Substitutions in a nanobody against a WXG100 family protein

The target is a WXG100 family type VII secretion target from Nocardioides.

Target sequence: MTVNLTHDSMRRAIAALAKASHQLAEDSARADLRVTAFLDSGWSGVAAERFDEAWQEWKTAAEQVQDGLTSMSELVKAAHADLVHQDDESQRRLDSLAQRLVDRLG

Starting nanobody, numbered sequentially along the chain: QVQLVESGGGLVQAGGSLRLSCAASGFTSGIYSMRWYRQAPGKEREWVAAITSRSGNTYYADSVKGRFTISRDNAKNTVYLQMNSLKPEDTAVYYCNVEARTPSGRTRDYWGQGTQVTVSA

The two are predicted to dock like this:
Amino acid sequence: MTVNLTHDSMRRAIAALAKASHQLAEDSARADLRVTAFLDSGWSGVAAERFDEAWQEWKTAAEQVQDGLTSMSELVKAAHADLVHQDDESQRRLDSLAQRLVDRLG
Amino acid sequence: QVQLVESGGGLVQAGGSLRLSCAASGFTSGIYSMRWYRQAPGKEREWVAAITSRSGNTYYADSVKGRFTISRDNAKNTVYLQMNSLKPEDTAVYYCNVEARTPSGRTRDYWGQGTQVTVSA
């Protein structure tokens, strides 16, 4: 029975991590289009070069966070699969009871 | 010379499918992130999908998630966008983008010329 609450929590965590990763990818891409347009607007000199360098560092870091969130989602997914396997006997018992109930209603 | 050539665009009915290709040539180094963007008439260019060079993970804009699939064939230096369940709002010029890291540690963006996708109601 506690297994059902754990399954739900794990499914929610998997989804939340994947969503966060995809949202960061989309937001980063949108920001990059705007930053790139700004850098291409004729802004030049040392300040522009320093900003471009910092932006490239940020893009690299953002991609690493995206991949990290994806990896975390996959780790929770693997842990969930293990939990499902360990609960096979308990689930078969619950399914058997549910089927007997369905049969009585039919 | 670095070149990106998109292909696979065309006219298709709503609900149909298309597969876009982007063949990259002239890249001599590094692992590249490859992305698809699109621009509809009168709208800003928007990101569609990416495949990252470090892990090969794929990422999608919310508007295409579940319908589009990005993939990469490293042997052919080609990235693909499989577009299923197409809608009229997917009508746009689709652009391939490659980020390549130079030896100095800088990123450079390279863009293709675009391929037109038109989805009729």

Nothing here has been tested in the laboratory: all structures and effects on binding are a model's predictions.

1. With the starting nanobody as the reference, what does Y59H in CDR2 do? Result: the mutant is a poorer predicted binder. The binder's Y59 packs against target S21, H22, A25 and Q66, and hydrogen-bonds to D67, T70 and the backbone of Q66 and D67. With histidine the model cannot place the nanobody reliably, perhaps because the smaller ring cannot span this patch.

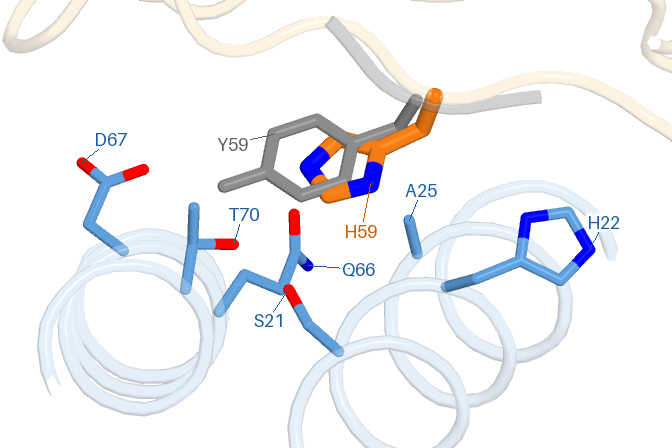
Y59H beside target S21, H22, A25, Q66, D67 and T70, with the old side chain gray, the new one orange and target residues blue. Dashes in these pictures mark polar contacts in a single prediction; the text goes by what most predictions agree on, which may be fewer bonds.

2. How does R35Y in CDR1 fare? Result: the modelled interaction gets much weaker. The binder's R35 forms a salt bridge with target D32, while the mutant has no trustworthy docked position. A bulky neutral ring probably suits this acidic neighbourhood less than a flexible, positive side chain.

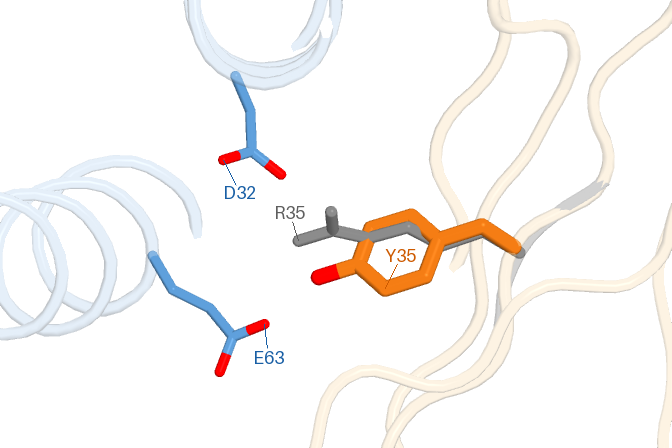
R35Y laid onto the reference pose, with target D32 and E63.

3. What happens with S33R, also in CDR1? Result: the mutant is inferior by the score. The serine hydrogen-bonds to target E63. Arginine makes a salt bridge there, packs against E63 and K59 and hydrogen-bonds to the K59 backbone, while binder Y37 gains a hydrogen bond to the backbone of target A29. These added contacts do not explain the decline.

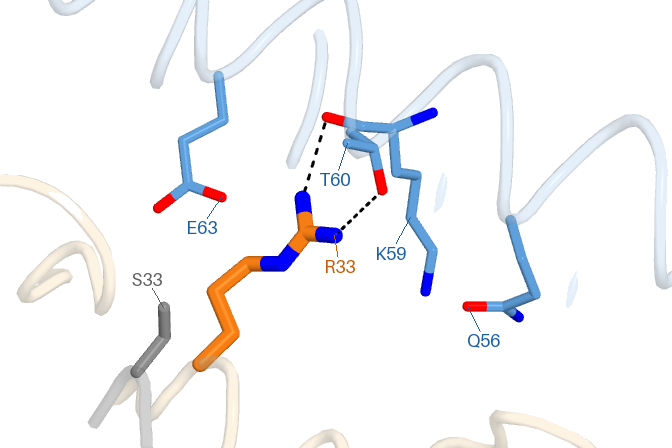
S33R with target Q56, K59, T60 and E63.

4. What does T107A do in CDR3? Result: predicted binding is about the same, and the reference stays. Threonine packs against target Q56 and hydrogen-bonds to it. Alanine keeps only the packing, which suggests that the hydrogen bond contributes little.

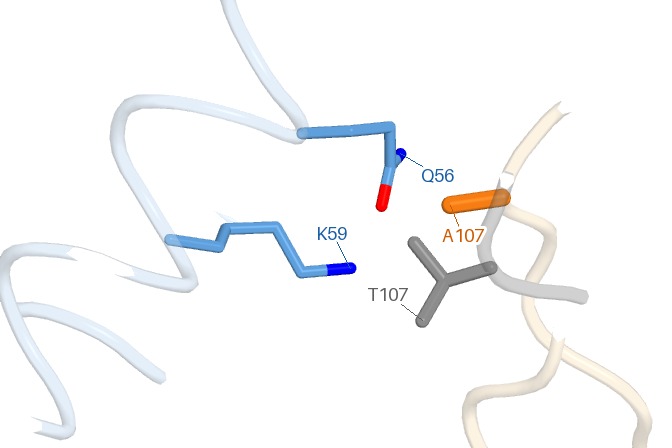
T107A with target Q56 and K59.

5. And T107R, at the same position? Result: the mutant is a better predicted binder and becomes the reference. Arginine still lies against target Q56, but also reaches a hydrogen bond with T60 and a salt bridge with E63. These gains appear to outweigh its closeness to the positive target K59 and the loss of binder S33's hydrogen bond to E63.

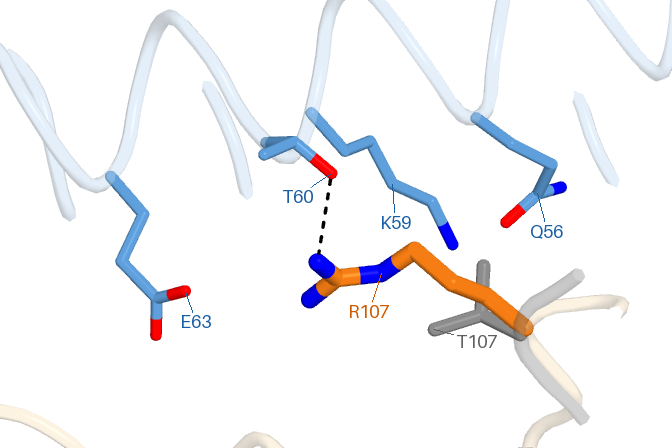
T107R with target Q56, K59, T60 and E63.

6. What follows from R107K? Result: the score hardly moves, so arginine is kept. Of the arginine's contacts, lysine retains only the hydrogen bond to target T60. Binder S33 regains target E63, while binder R35 and E99 lose their salt bridges and sit near like charges. A long, positive side chain that reaches T60 may matter more than the particular bridge to E63.

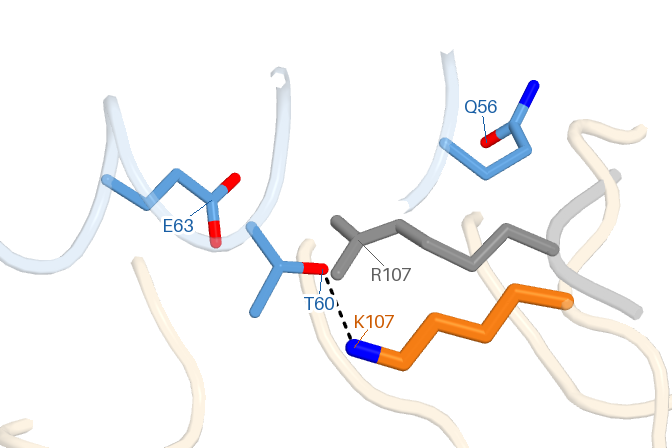
R107K with target Q56, T60 and E63.

7. How does S29F in CDR1 compare? Result: the modelled interaction gets weaker. Neither serine nor phenylalanine touches the target steadily. Elsewhere, binder R35 loses its salt bridge to target D32, and binder R107 is no longer near target K59. The cause is unclear, though the large ring may act indirectly by reshaping the loop.

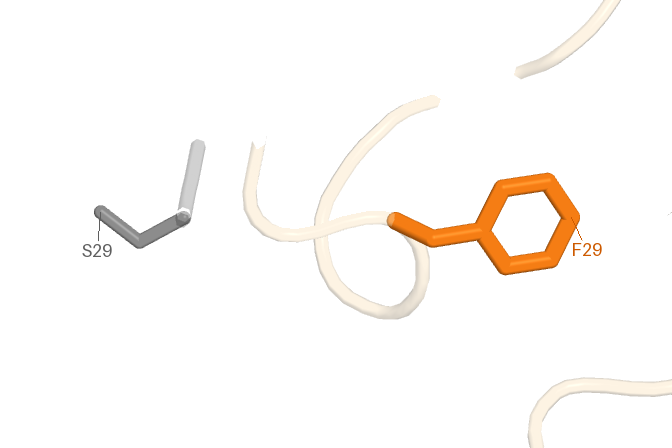
S29F, with the reference laid onto the mutant's pose and no target residue near enough to draw.

8. What is the effect of R106N in CDR3? Result: the mutant is a far poorer predicted binder. The binder's R106 has no steady contact in this reference, yet with asparagine the placement of the nanobody becomes uncertain. In the starting design this arginine forms salt bridges with target D52 and E53, so its charge may help even without a fixed partner.

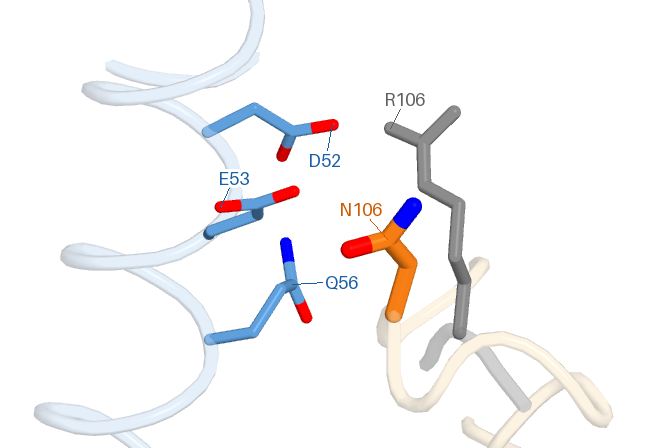
R106N laid onto the reference pose, with target D52, E53 and Q56.

9. What does Y59H do now that the reference carries R107? Result: it is far inferior by the score. The tyrosine still packs against target S21, H22, A25 and Q66 and hydrogen-bonds to D67, T70 and the Q66 backbone. Histidine again leaves no dependable model of the complex, so the gain in CDR3 does not seem to compensate.

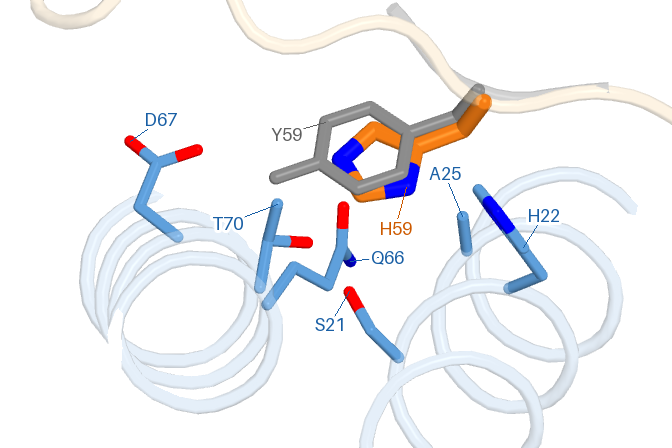
Y59H with target S21, H22, A25, Q66, D67 and T70.

10. How does R106E turn out? Result: the modelled interaction gets much weaker. The arginine it replaces has no lasting contact, but the mutant cannot be docked with confidence. Glutamate would bring a negative charge toward acidic target D52 and E53. Since neutral asparagine also fares badly, losing the arginine may be costly enough without any repulsion.

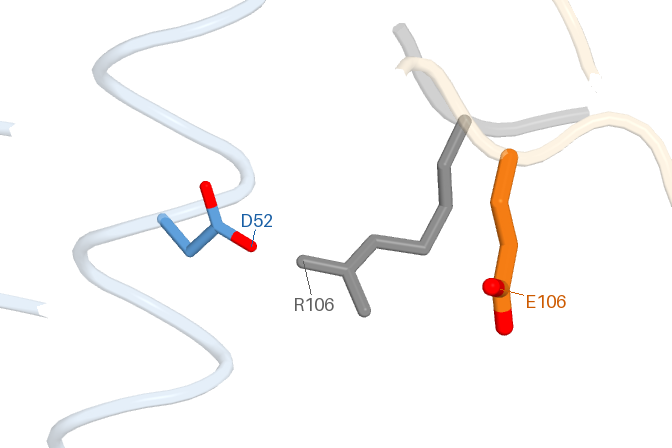
R106E laid onto the reference pose, with target D52.

11. What comes of T58I in CDR2? Result: the mutant is superior by the score and becomes the reference. Both threonine and isoleucine only graze target H22, and binder R35 loses its salt bridge to target D32. The contacts do not account for the gain, but they suggest that this particular bridge is dispensable.

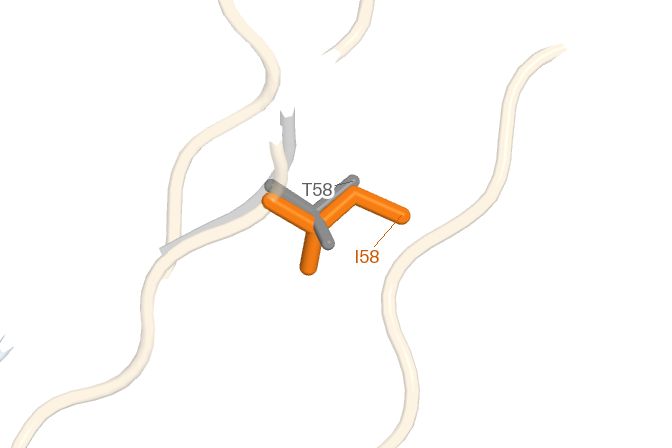
T58I, with no target residue near enough to draw.

12. What does T52H do in CDR2? Result: the modelled interaction gets stronger, and this mutant is the new reference. Threonine only brushes target D67, whereas histidine packs against E63, Q66 and D67 and hydrogen-bonds to Q66 and D67. Binder S55 and N57 now also pack against D67, and binder Y59 regains a hydrogen bond to its backbone, although binder R107 loses its backbone hydrogen bond to target Q56. The polar ring probably fills space that threonine leaves open, while supplying partners for the target's amide and carboxylate.

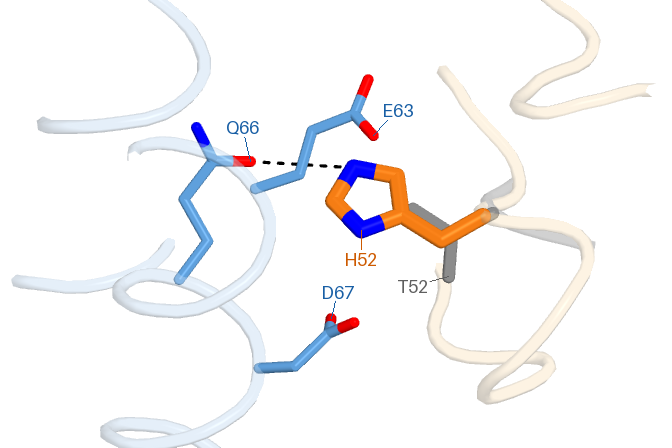
T52H with target E63, Q66 and D67.

13. How does R108N in CDR3 fare? Result: predicted binding is essentially unchanged, and the reference stands. Neither side chain has a steady hold on the target. Binder R107 recovers its backbone hydrogen bond to target Q56, while binder R106 loses the salt bridge to target E53 that it makes in this reference. Unlike position 106, this position tolerates asparagine.

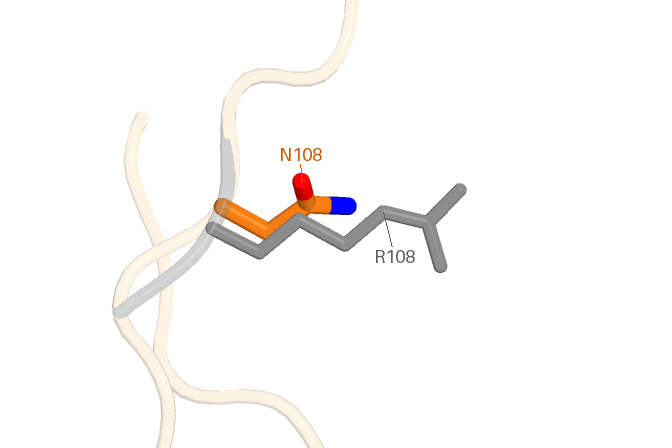
R108N, with no target residue near enough to draw.

14. What happens with Y59T? Result: the mutant is a much poorer predicted binder. Threonine keeps the packing against target H22 and A25, but loses S21, Q66 and all the tyrosine's hydrogen bonds. Binder N57 stops packing against target D67, while binder R45 picks up target L33. A hydroxyl on so short a side chain apparently cannot reach D67 and T70.

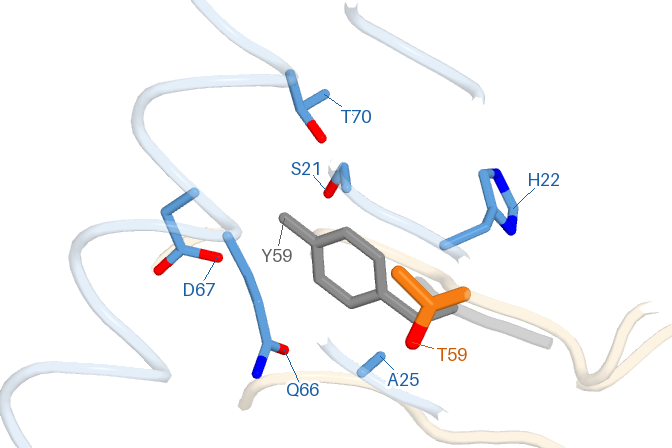
Y59T with target S21, H22, A25, Q66, D67 and T70.

15. What does I58N change? Result: the mutant roughly ties by the score, so isoleucine remains. Asparagine, too, makes only glancing contact with target H22. Binder E44 loses a salt bridge with target R34, binder N57 no longer packs against target D67, and binder E99 sits near the like charge of target D32. Because a polar residue does about as well, hydrophobicity is an unlikely explanation for the gain from T58I.

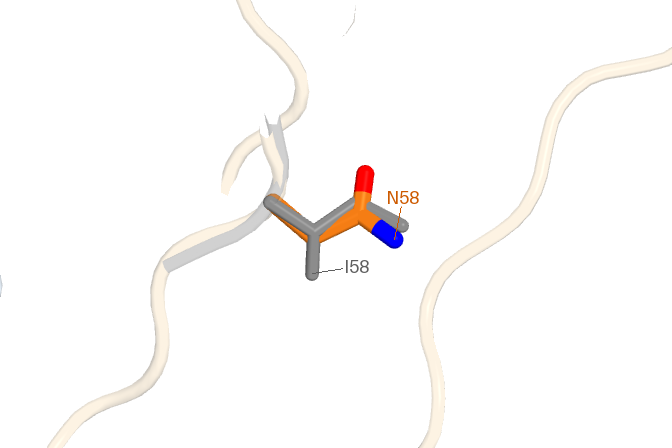
I58N, with no target residue near enough to draw.

16. What is the effect of Y59R? Result: the modelled interaction gets far weaker. The tyrosine's packing and hydrogen bonds across target S21, H22, A25, Q66, D67 and T70 give way to an uncertain placement. Arginine has length and hydrogen-bond donors, so, taken with histidine and threonine, this suggests that the site needs a broad ring and a far-reaching hydroxyl together.

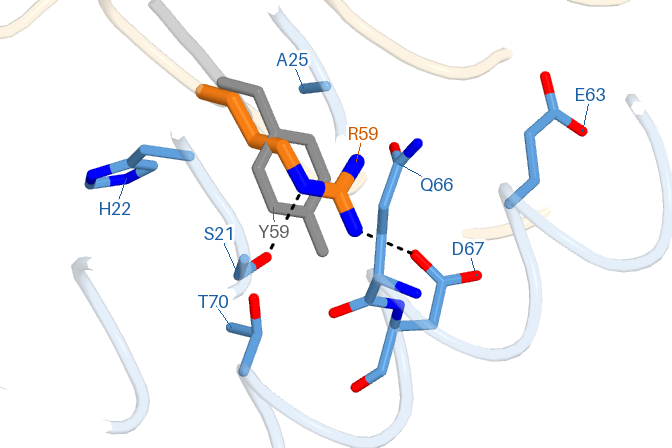
Y59R with target S21, H22, A25, E63, Q66, D67 and T70.

The best design overall carries T52H+T58I+T107R. It is a far better predicted binder than the start, and its interface is modelled with confidence.

Final sequence: QVQLVESGGGLVQAGGSLRLSCAASGFTSGIYSMRWYRQAPGKEREWVAAIHSRSGNIYYADSVKGRFTISRDNAKNTVYLQMNSLKPEDTAVYYCNVEARTPSGRRRDYWGQGTQVTVSA

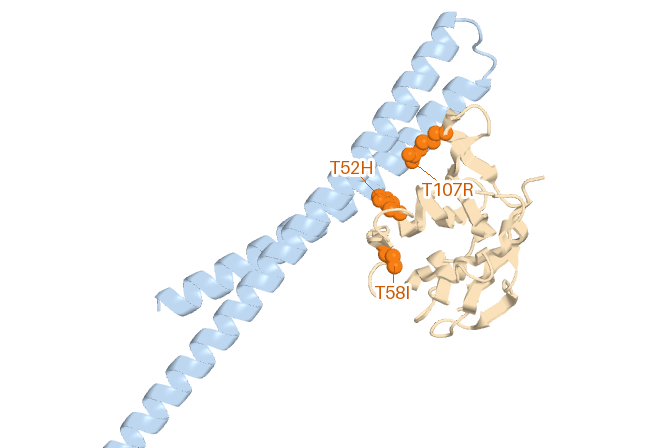
The whole final complex, with the target pale blue, the binder pale orange and the side chains that differ from the start as orange spheres.

What does this helical target surface want from a binder? The predictions favor a CDR2 fitted closely around target Q66 and D67. That means tyrosine at binder position 59, reaching from target S21, H22 and A25 across to T70, and histidine at 52, supported by the polar S55 and N57. Isoleucine or asparagine serves at 58, for reasons the contacts leave open.

They also favor positive side chains at selected binder positions: arginine at 35, which pairs with target E63 in the final design, arginine at 106 near target E53, and arginine or lysine at 107, reaching target T60. In the framework, binder W47 covers target A25, E26 and A29, and binder Y37 and W111 pack against target L33, though no mutant tests these aromatic residues.

The predictions argue against replacing binder Y59, giving up the arginine at 35 or 106, and putting phenylalanine at 29 or arginine at 33. That last substitution shows that an extra salt bridge does not by itself make a better predicted binder.